# Shaping a minibinder for a Solirubrobacter anti-sigma factor antagonist

The target is an anti-sigma factor antagonist from Solirubrobacter.

Target sequence: MTPGLEVHVTREAGVATARVVGEVDLLTSVALNRELEIVLEGEPDWLRLDLREVIFMDTSGVAVLIKARRRALEAGCRFSVKSASPAIQRLLEITGLASLLGE

Starting minibinder: MLTEEDYREVLEHLKKKMEESKASLPREEFLGLARIIYRFGTQMFAKHPEVLKEFIDFYNSITSN

Predicted structure:
């Protein structure tokens, strides 16, 4: 629906994997936030983000990830980033989200 | 959408990152990282003046020695 961003969710055995493709900016972050809220409403045991195909993420994207982590914690849901490009990995590291990496 | 509370959570997250970095890195490496985080945070909080002030005050405090 939102140009420049696609979110593809699969669910298997209590694990929801959201594969994100494109750019996360002020406009597309709204869609990303909504998609992650929908996934968390399904109450998975584990929400995994695959960010390998995210080519750009700005401050609004980081805020969405921080919010998603808080909501997952409140729901008793494990939250992690399965993979990310080197640029996004560095962004997560400088913003204090490196602990999400590696799952 | 994102709320003031969400931005305050980001603020606490960045503060903790700087505190951990100060404790684990040599001073020059810490200051280099802190400047990067400072630039990111001032952009992040640009439209949230109370959070921004708190962030700037924290940055000045943690880097002053």
């Amino acid at each position: 629906m939102t140009p420049g961003l696609e979110v593809h969710v699969t669910r298997e055995a209590g694990v929801a994997t959201a594969r994100v493709v494109g750019e996360v900016d002020l406009l597309t972050s709204v869609a990303l936030n909504r998609e992650l809220e929908i996934v968390l409403e399904g109450e998975p045991d584990w929400l995994r983000l695959d960010l390998r195909e995210v080519i750009f993420m700005d401050t609004s994207g980081v805020a969405v990830l921080i919010k998603a982590r808080r909501r997952a914690l409140e729901a008793g849901c494990r939250f992690s980033v399965k993979s990310a490009s080197p640029a996004i990995q560095r962004l997560l590291e400088i913003t204090g989200l490196a602990s999400l990496l590696g799952e | 959408m994102l709320t003031e509370e969400d931005y305050r959570e980001v603020l606490e997250h960045l503060k903790k990152k700087m505190e951990e970095s100060k404790a684990s890195l040599p001073r020059e490496e810490f200051l280099g990282l802190a400047r990067i985080i400072y630039r990111f945070g001032t952009q992040m909080f640009a439209k949230h003046p109370e959070v921004l002030k708190e962030f700037i005050d924290f940055y000045n405090s943690i880097t002053s020695n």

Every structure and binding change here is a model's prediction rather than a measurement.

## The binder's second helix

The first mutant is G41→M, and its predicted affinity falls below that of the starting design. The binder's G41 makes no steady contact with the target, and with methionine there the model cannot place the binder confidently, so no contacts explain the drop. The starting design remains the current lead.

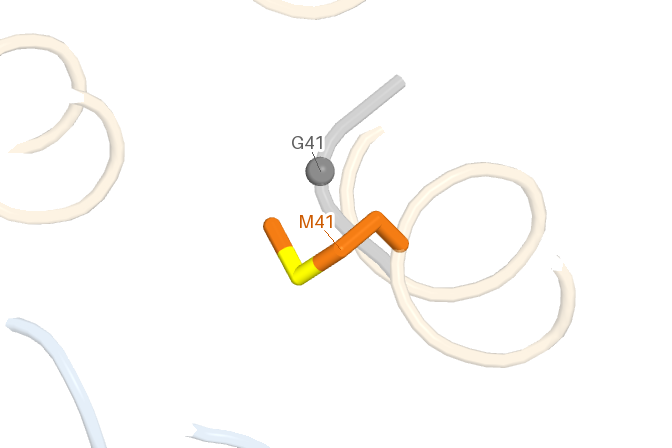
G41→M on the binder, with the old residue in gray and the new in orange; target residues, blue in these close-ups, are too distant to appear here. Here and below, any dashes link polar atoms that lie close in one sampled model; some don't hold up in repeat predictions, and the text doesn't count them.

The I36→F mutant is predicted to bind the target far better. Both side chains rest on target I94, but with phenylalanine the pose shifts. The backbone of binder M1 now hydrogen bonds to target R70, and binder L2 and D6 reach target I66. In exchange, D6 gives up its salt bridge to target K67, and binder E9 leaves I66. The larger, flat ring seems to seat the whole binder more favorably. This mutant becomes the current lead.

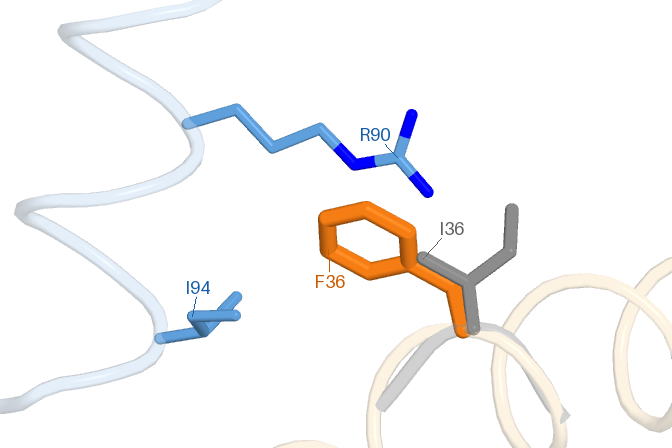
I36→F beside target R90 and I94, with the old binder laid onto the new pose.

By the model's reckoning, M44→F makes a weaker binder than the current lead. Methionine lies against target T59, whereas phenylalanine finds no steady partner and the binder adopts a different pose. A rigid ring may be too bulky for this spot, and M44 stays.

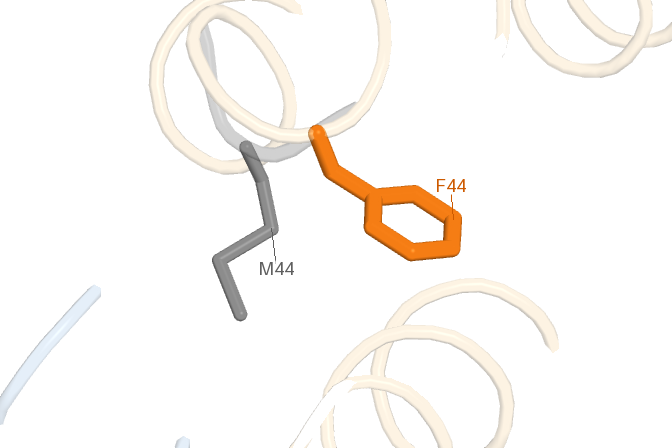
M44→F, with the old binder laid onto the new pose and no target residue near enough to draw.

## The binder's N-terminal end

As far as predicted binding goes, L2→I is highly detrimental. From the binder's opening loop, leucine touches target A63 and I66, while isoleucine keeps only A63. Binder M44 picks up A63, but M1 loses its hydrogen bond to target R70 and binder L14 leaves target I94. Isoleucine branches closer to the backbone, which may spoil the loop's fit. The current lead keeps L2.

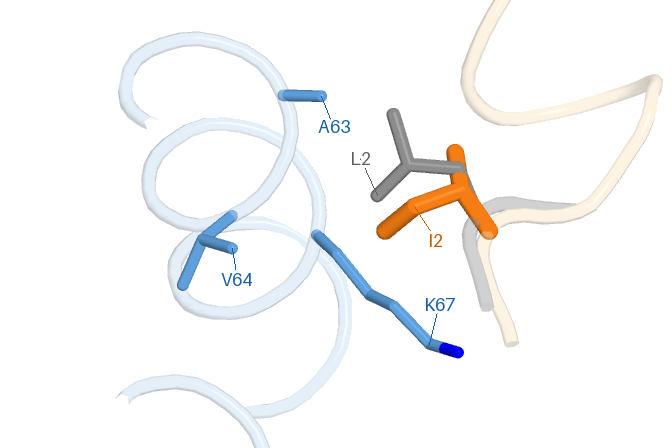
L2→I near target A63, V64 and K67, with the old binder laid onto the new pose.

With E4→D, predicted affinity improves over the current lead. Neither acid, near the start of the binder's first helix, holds a steady target contact. The one gain is far away, where binder F36 now also touches target L91. Aspartate often suits the start of a helix, but the contacts offer no direct explanation. D4 is carried forward.

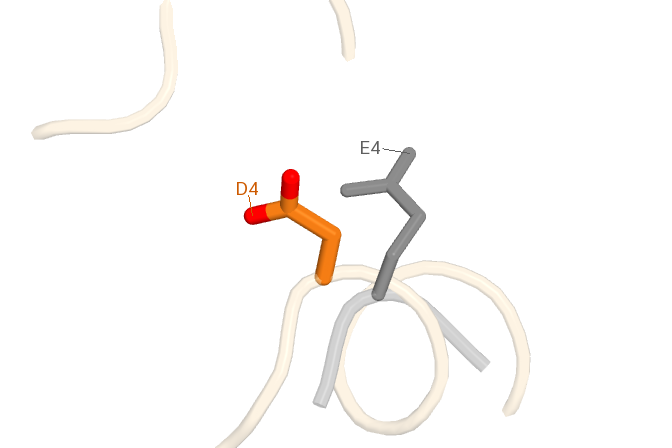
E4→D, with no target residue close enough to show.

The mutant combining L2→W, V10→L and F36→Y is expected to bind far worse. In the current lead, L2 lies across target A63, I66 and K67, V10 grazes target I66, and F36 covers target L91 and I94. All three replacements are larger, and the model finds no reliable pose for the mutant. Crowding is plausible, though no single mutation can be blamed. None is kept.

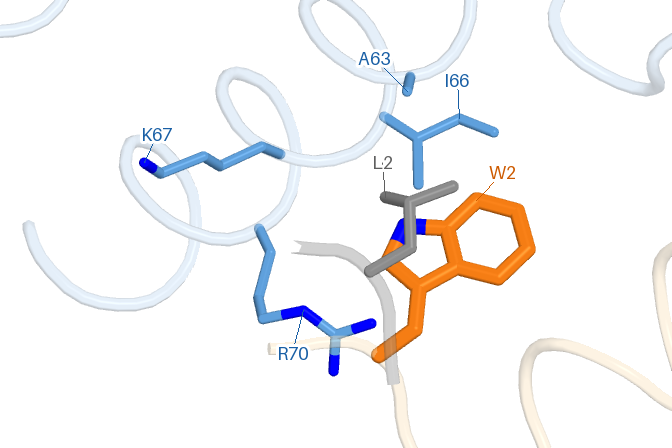
L2→W beside target A63, I66, K67 and R70.

## The second helix across target T59 and L91

The model rates F36→D a far weaker binder than the current lead. Aspartate forms a salt bridge with target R90 but abandons the ring's contacts with target L91 and I94, and binder K17 also comes off I94. An exposed charge pair apparently cannot repay the loss of hydrophobic burial, so F36 stays.

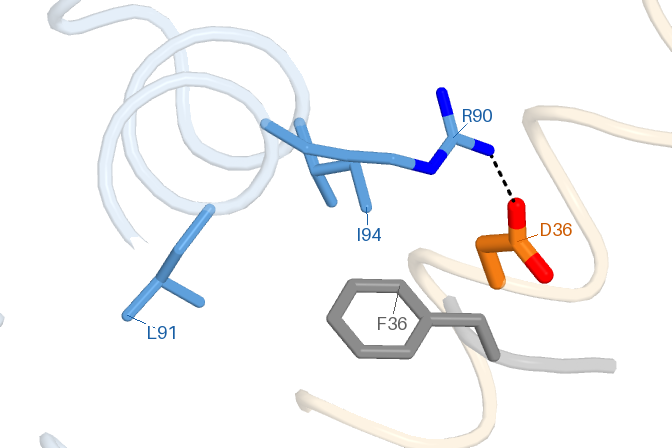
F36→D among target R90, L91 and I94.

For binding, F40→Y is predicted to be very harmful. The binder's F40 nestles among target T59, V62, L91, I94 and T95. Tyrosine retains all but I94, while binder F36 loses L91 and binder M44 gains V62. The added hydroxyl may be hard to accommodate in this largely nonpolar site, nudging the ring out of place. The current lead is unchanged.

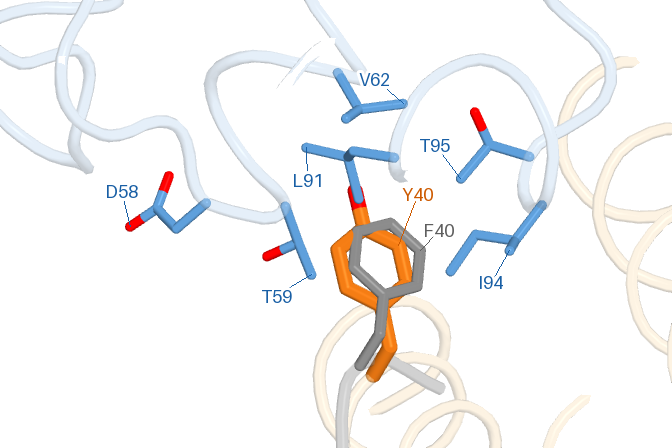
F40→Y surrounded by target D58, T59, V62, L91, I94 and T95.

M44→L raises the computed affinity above the current lead's. Leucine sits on target A63, where methionine touched target T59. Along the binder's first helix, E9, V10 and H13 gain target L100, I66 and L97 respectively, although H13 leaves target T95 and L14 leaves target I94. Given the phenylalanine result, a compact aliphatic side chain seems to fit position 44 better than a ring. L44 joins the current lead.

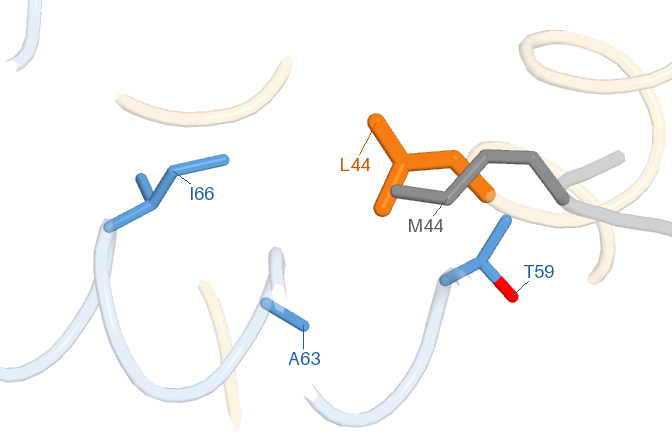
M44→L next to target T59, A63 and I66.

## Both helices around target I94

The mutant carrying L14→A, K17→Y and G41→M is predicted to bind better. Binder L14 touched target T95 and L97, whereas alanine only brushes target I94. Tyrosine at 17 lies against target E93 and I94, giving up lysine's hydrogen bond to the E93 backbone and its contacts with T95 and G96. M41 reaches I94 and T95, where glycine offered nothing.

The pose shifts, and binder H13 takes over the E93 backbone bond while settling onto I94 and T95. Binder L2, E9 and V10 let go of target K67, L100 and I66 respectively. G41→M was unfavorable alone in the starting design, so its surroundings seem to matter; perhaps the smaller A14 makes room. The credit cannot be divided, and all three mutations enter the current lead.

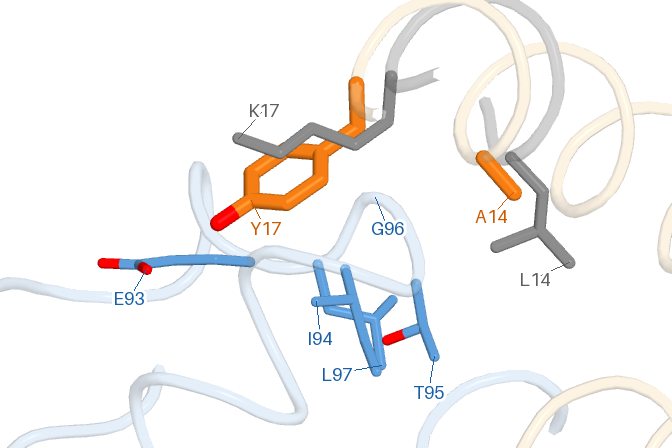
K17→Y and L14→A facing target E93, I94, T95, G96 and L97.

Tried in this new background, F40→Y is by the model's estimate a weaker binder than the current lead. Tyrosine hydrogen bonds to the backbone of target D58 and T59 and keeps most of phenylalanine's contacts, but loses target T95. The new bonds may not cover the cost of taking a hydroxyl out of water. F40 is retained.

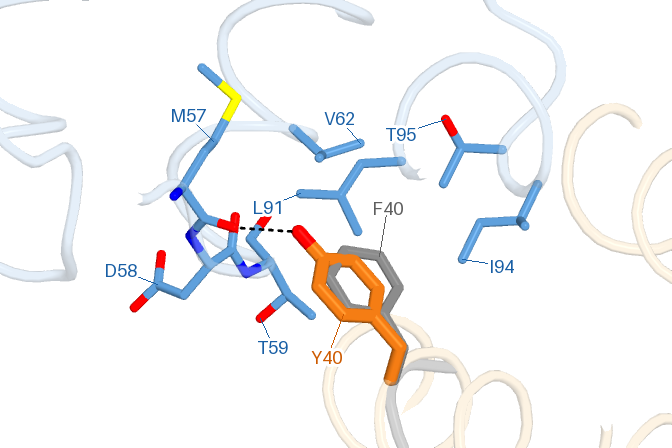
F40→Y amid target M57, D58, T59, V62, L91, I94 and T95.

## The edges of the interface

Where binding is concerned, D6→P is expected to do heavy damage. The binder's D6 lies against target I66 and forms a salt bridge with target R70; proline has no charge and only skims them. Binder M1 loses its bond to R70, and L2 comes off target A63 and I66. Binder V10 and L44 gain target I66 and V62 respectively, but the N-terminal end seems to have come loose, through the lost charge, proline's backbone constraints or both. D6 stays.

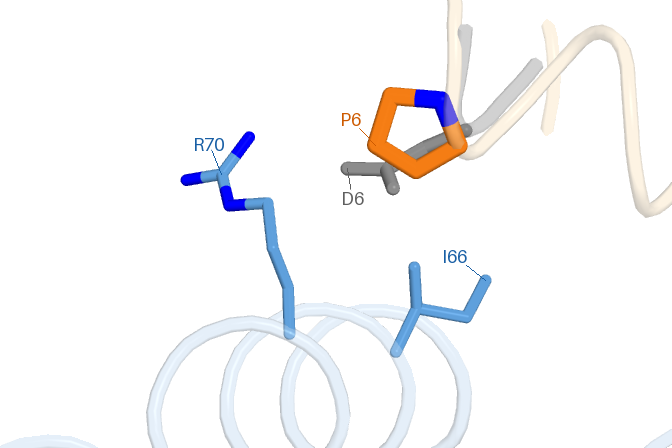
D6→P beside target I66 and R70.

With F36→Y, I37→K and Q43→A together, predicted affinity drops far below the current lead's. Beforehand, binder F36 covers target L91 and I94, I37 also leans on I94, and Q43 just reaches target T59. Afterward, no pose is trustworthy. A hydroxyl and a charge facing a hydrophobic patch are likely suspects, but neither is tested alone. The mutant is dropped.

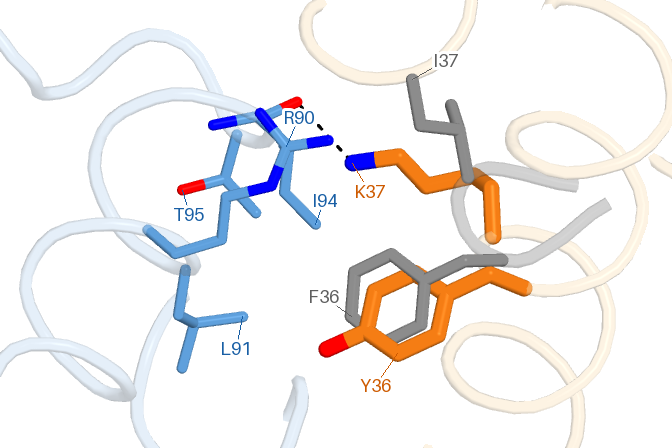
F36→Y and I37→K near target R90, L91, I94 and T95.

The E20→D mutant is computed to bind worse. Neither side chain steadily touches the target, yet binder H13 loses its hydrogen bond to the backbone of target G96. Aspartate is less comfortable than glutamate within a helix, so it may disturb the first helix indirectly. The current lead keeps E20.

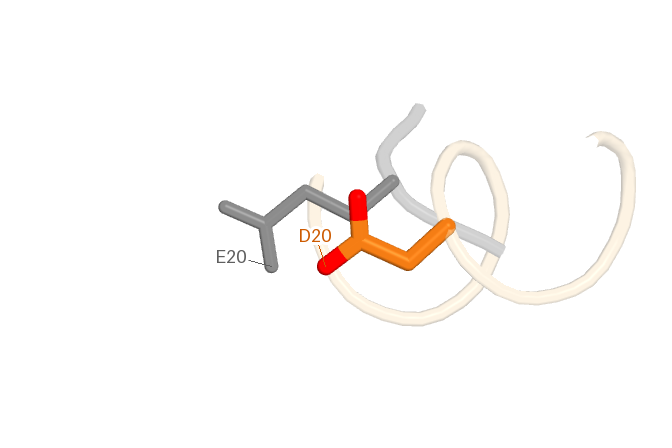
E20→D, with no target residue within drawing distance.

## The hydrophobic center and its neighbors

The model judges the combination of V10→I, A14→L and F40→L a weaker binder than the current lead. Position 10 trades target T95 for I66, and position 14 still only grazes target I94. L40 keeps just target T59 and L91, losing D58, V62, I94 and T95. Binder H13 and M41 also leave I94, and F36 leaves L91. An underfilled site at position 40 would fit these losses, though the other mutations may contribute. None is carried forward.

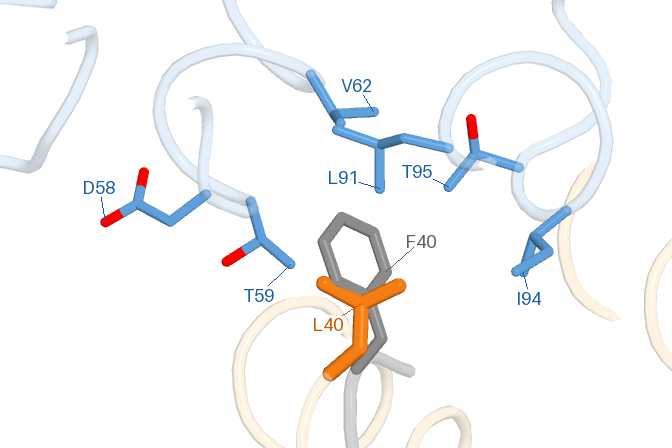
F40→L among target D58, T59, V62, L91, I94 and T95.

In terms of modelled binding, F40→W is detrimental. Tryptophan extends to target M57 and preserves most of phenylalanine's contacts, but slips off target T95. The double ring may be too large to sit as snugly, and the current lead stands.

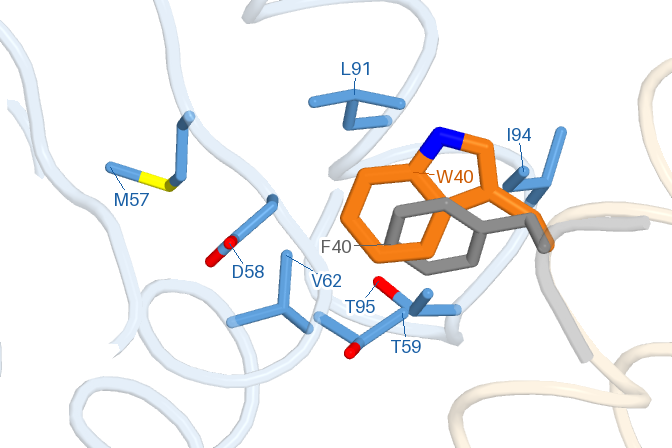
F40→W with target M57, D58, T59, V62, L91, I94 and T95.

I37→L leaves the predicted affinity about where it is. Both side chains touch target I94, suggesting that this contact accepts either aliphatic shape. With no clear gain, the current lead keeps I37.

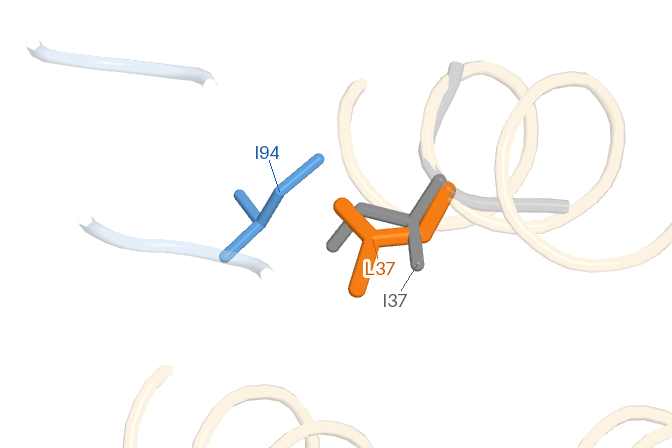
I37→L against target I94.

The F40→M mutant is expected to bind less well. Methionine holds target T59, L91 and I94 but misses D58, V62 and T95. Binder H13 also loses I94, T95 and its bond to the target's E93 backbone. A slim, flexible chain seems unable to fill the site as the ring does, so F40 remains.

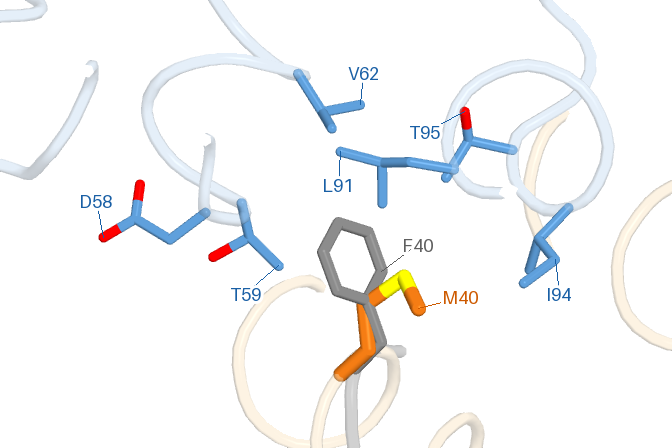
F40→M within target D58, T59, V62, L91, I94 and T95.

By the model's account, L33→I gives a weaker binder than the current lead. Leucine makes faint contact with target R90, and isoleucine has no steady partner. Binder H13 loses its bond to the target's G96 backbone, and F40 loses target T95. Branching near the backbone may alter how the binder's helices pack, though the local contacts say little. L33 stays.

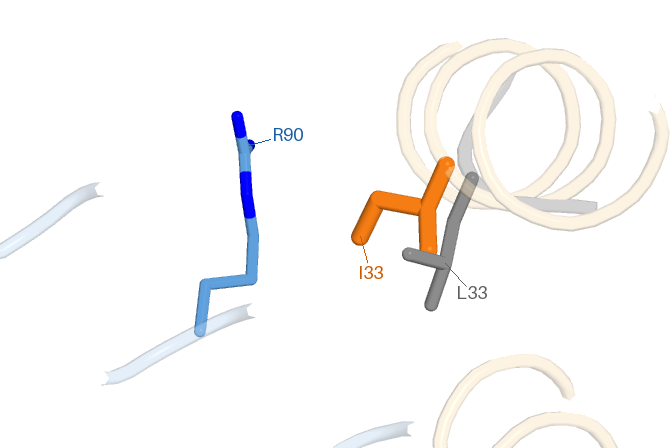
L33→I near target R90.

## The complete interface

The best design overall carries E4→D, L14→A, K17→Y, I36→F, G41→M and M44→L. It is predicted to bind far better than the starting design, with a confidently modelled interface.

Final minibinder: MLTDEDYREVLEHAKKYMEESKASLPREEFLGLARFIYRFMTQLFAKHPEVLKEFIDFYNSITSN

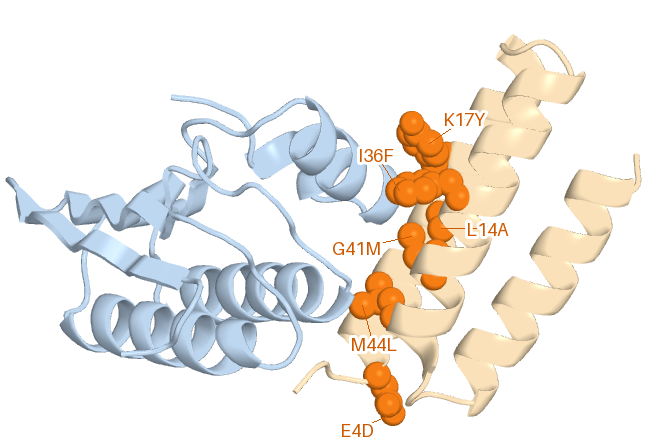
The final complex, with the target in pale blue, the binder in pale orange and side chains that differ from the start as orange spheres.

The predictions favor hydrophobic coverage of target T59, V62, L91, I94 and T95 by the binder's second helix. At the center, position 40 prefers phenylalanine: tyrosine, tryptophan and methionine all fare worse, as does a combination containing leucine. Position 36 also favors phenylalanine, over L91 and I94. Position 37 accepts isoleucine or leucine, and position 44, which ends up on target T59, favors leucine over methionine or a ring.

On the first helix, H13 hydrogen bonds to the backbone of target E93 and G96, while V10 rests on T95. A14, Y17 and M41 are favored as a set, enclosing target I94. At the N-terminal end, the model favors leucine at position 2 against target A63 and I66, and aspartate at position 6 paired with target R70, which also bonds to the backbone of binder M1. Away from the contacts, it prefers D4 and E20.

The predictions argue against trading the hydrophobic contacts at positions 36 and 40 for polar ones, even when a salt bridge or hydrogen bond results. They also disfavor proline at position 6 and isoleucine at positions 2 and 33, where even a swap between isomers appears to loosen contacts elsewhere.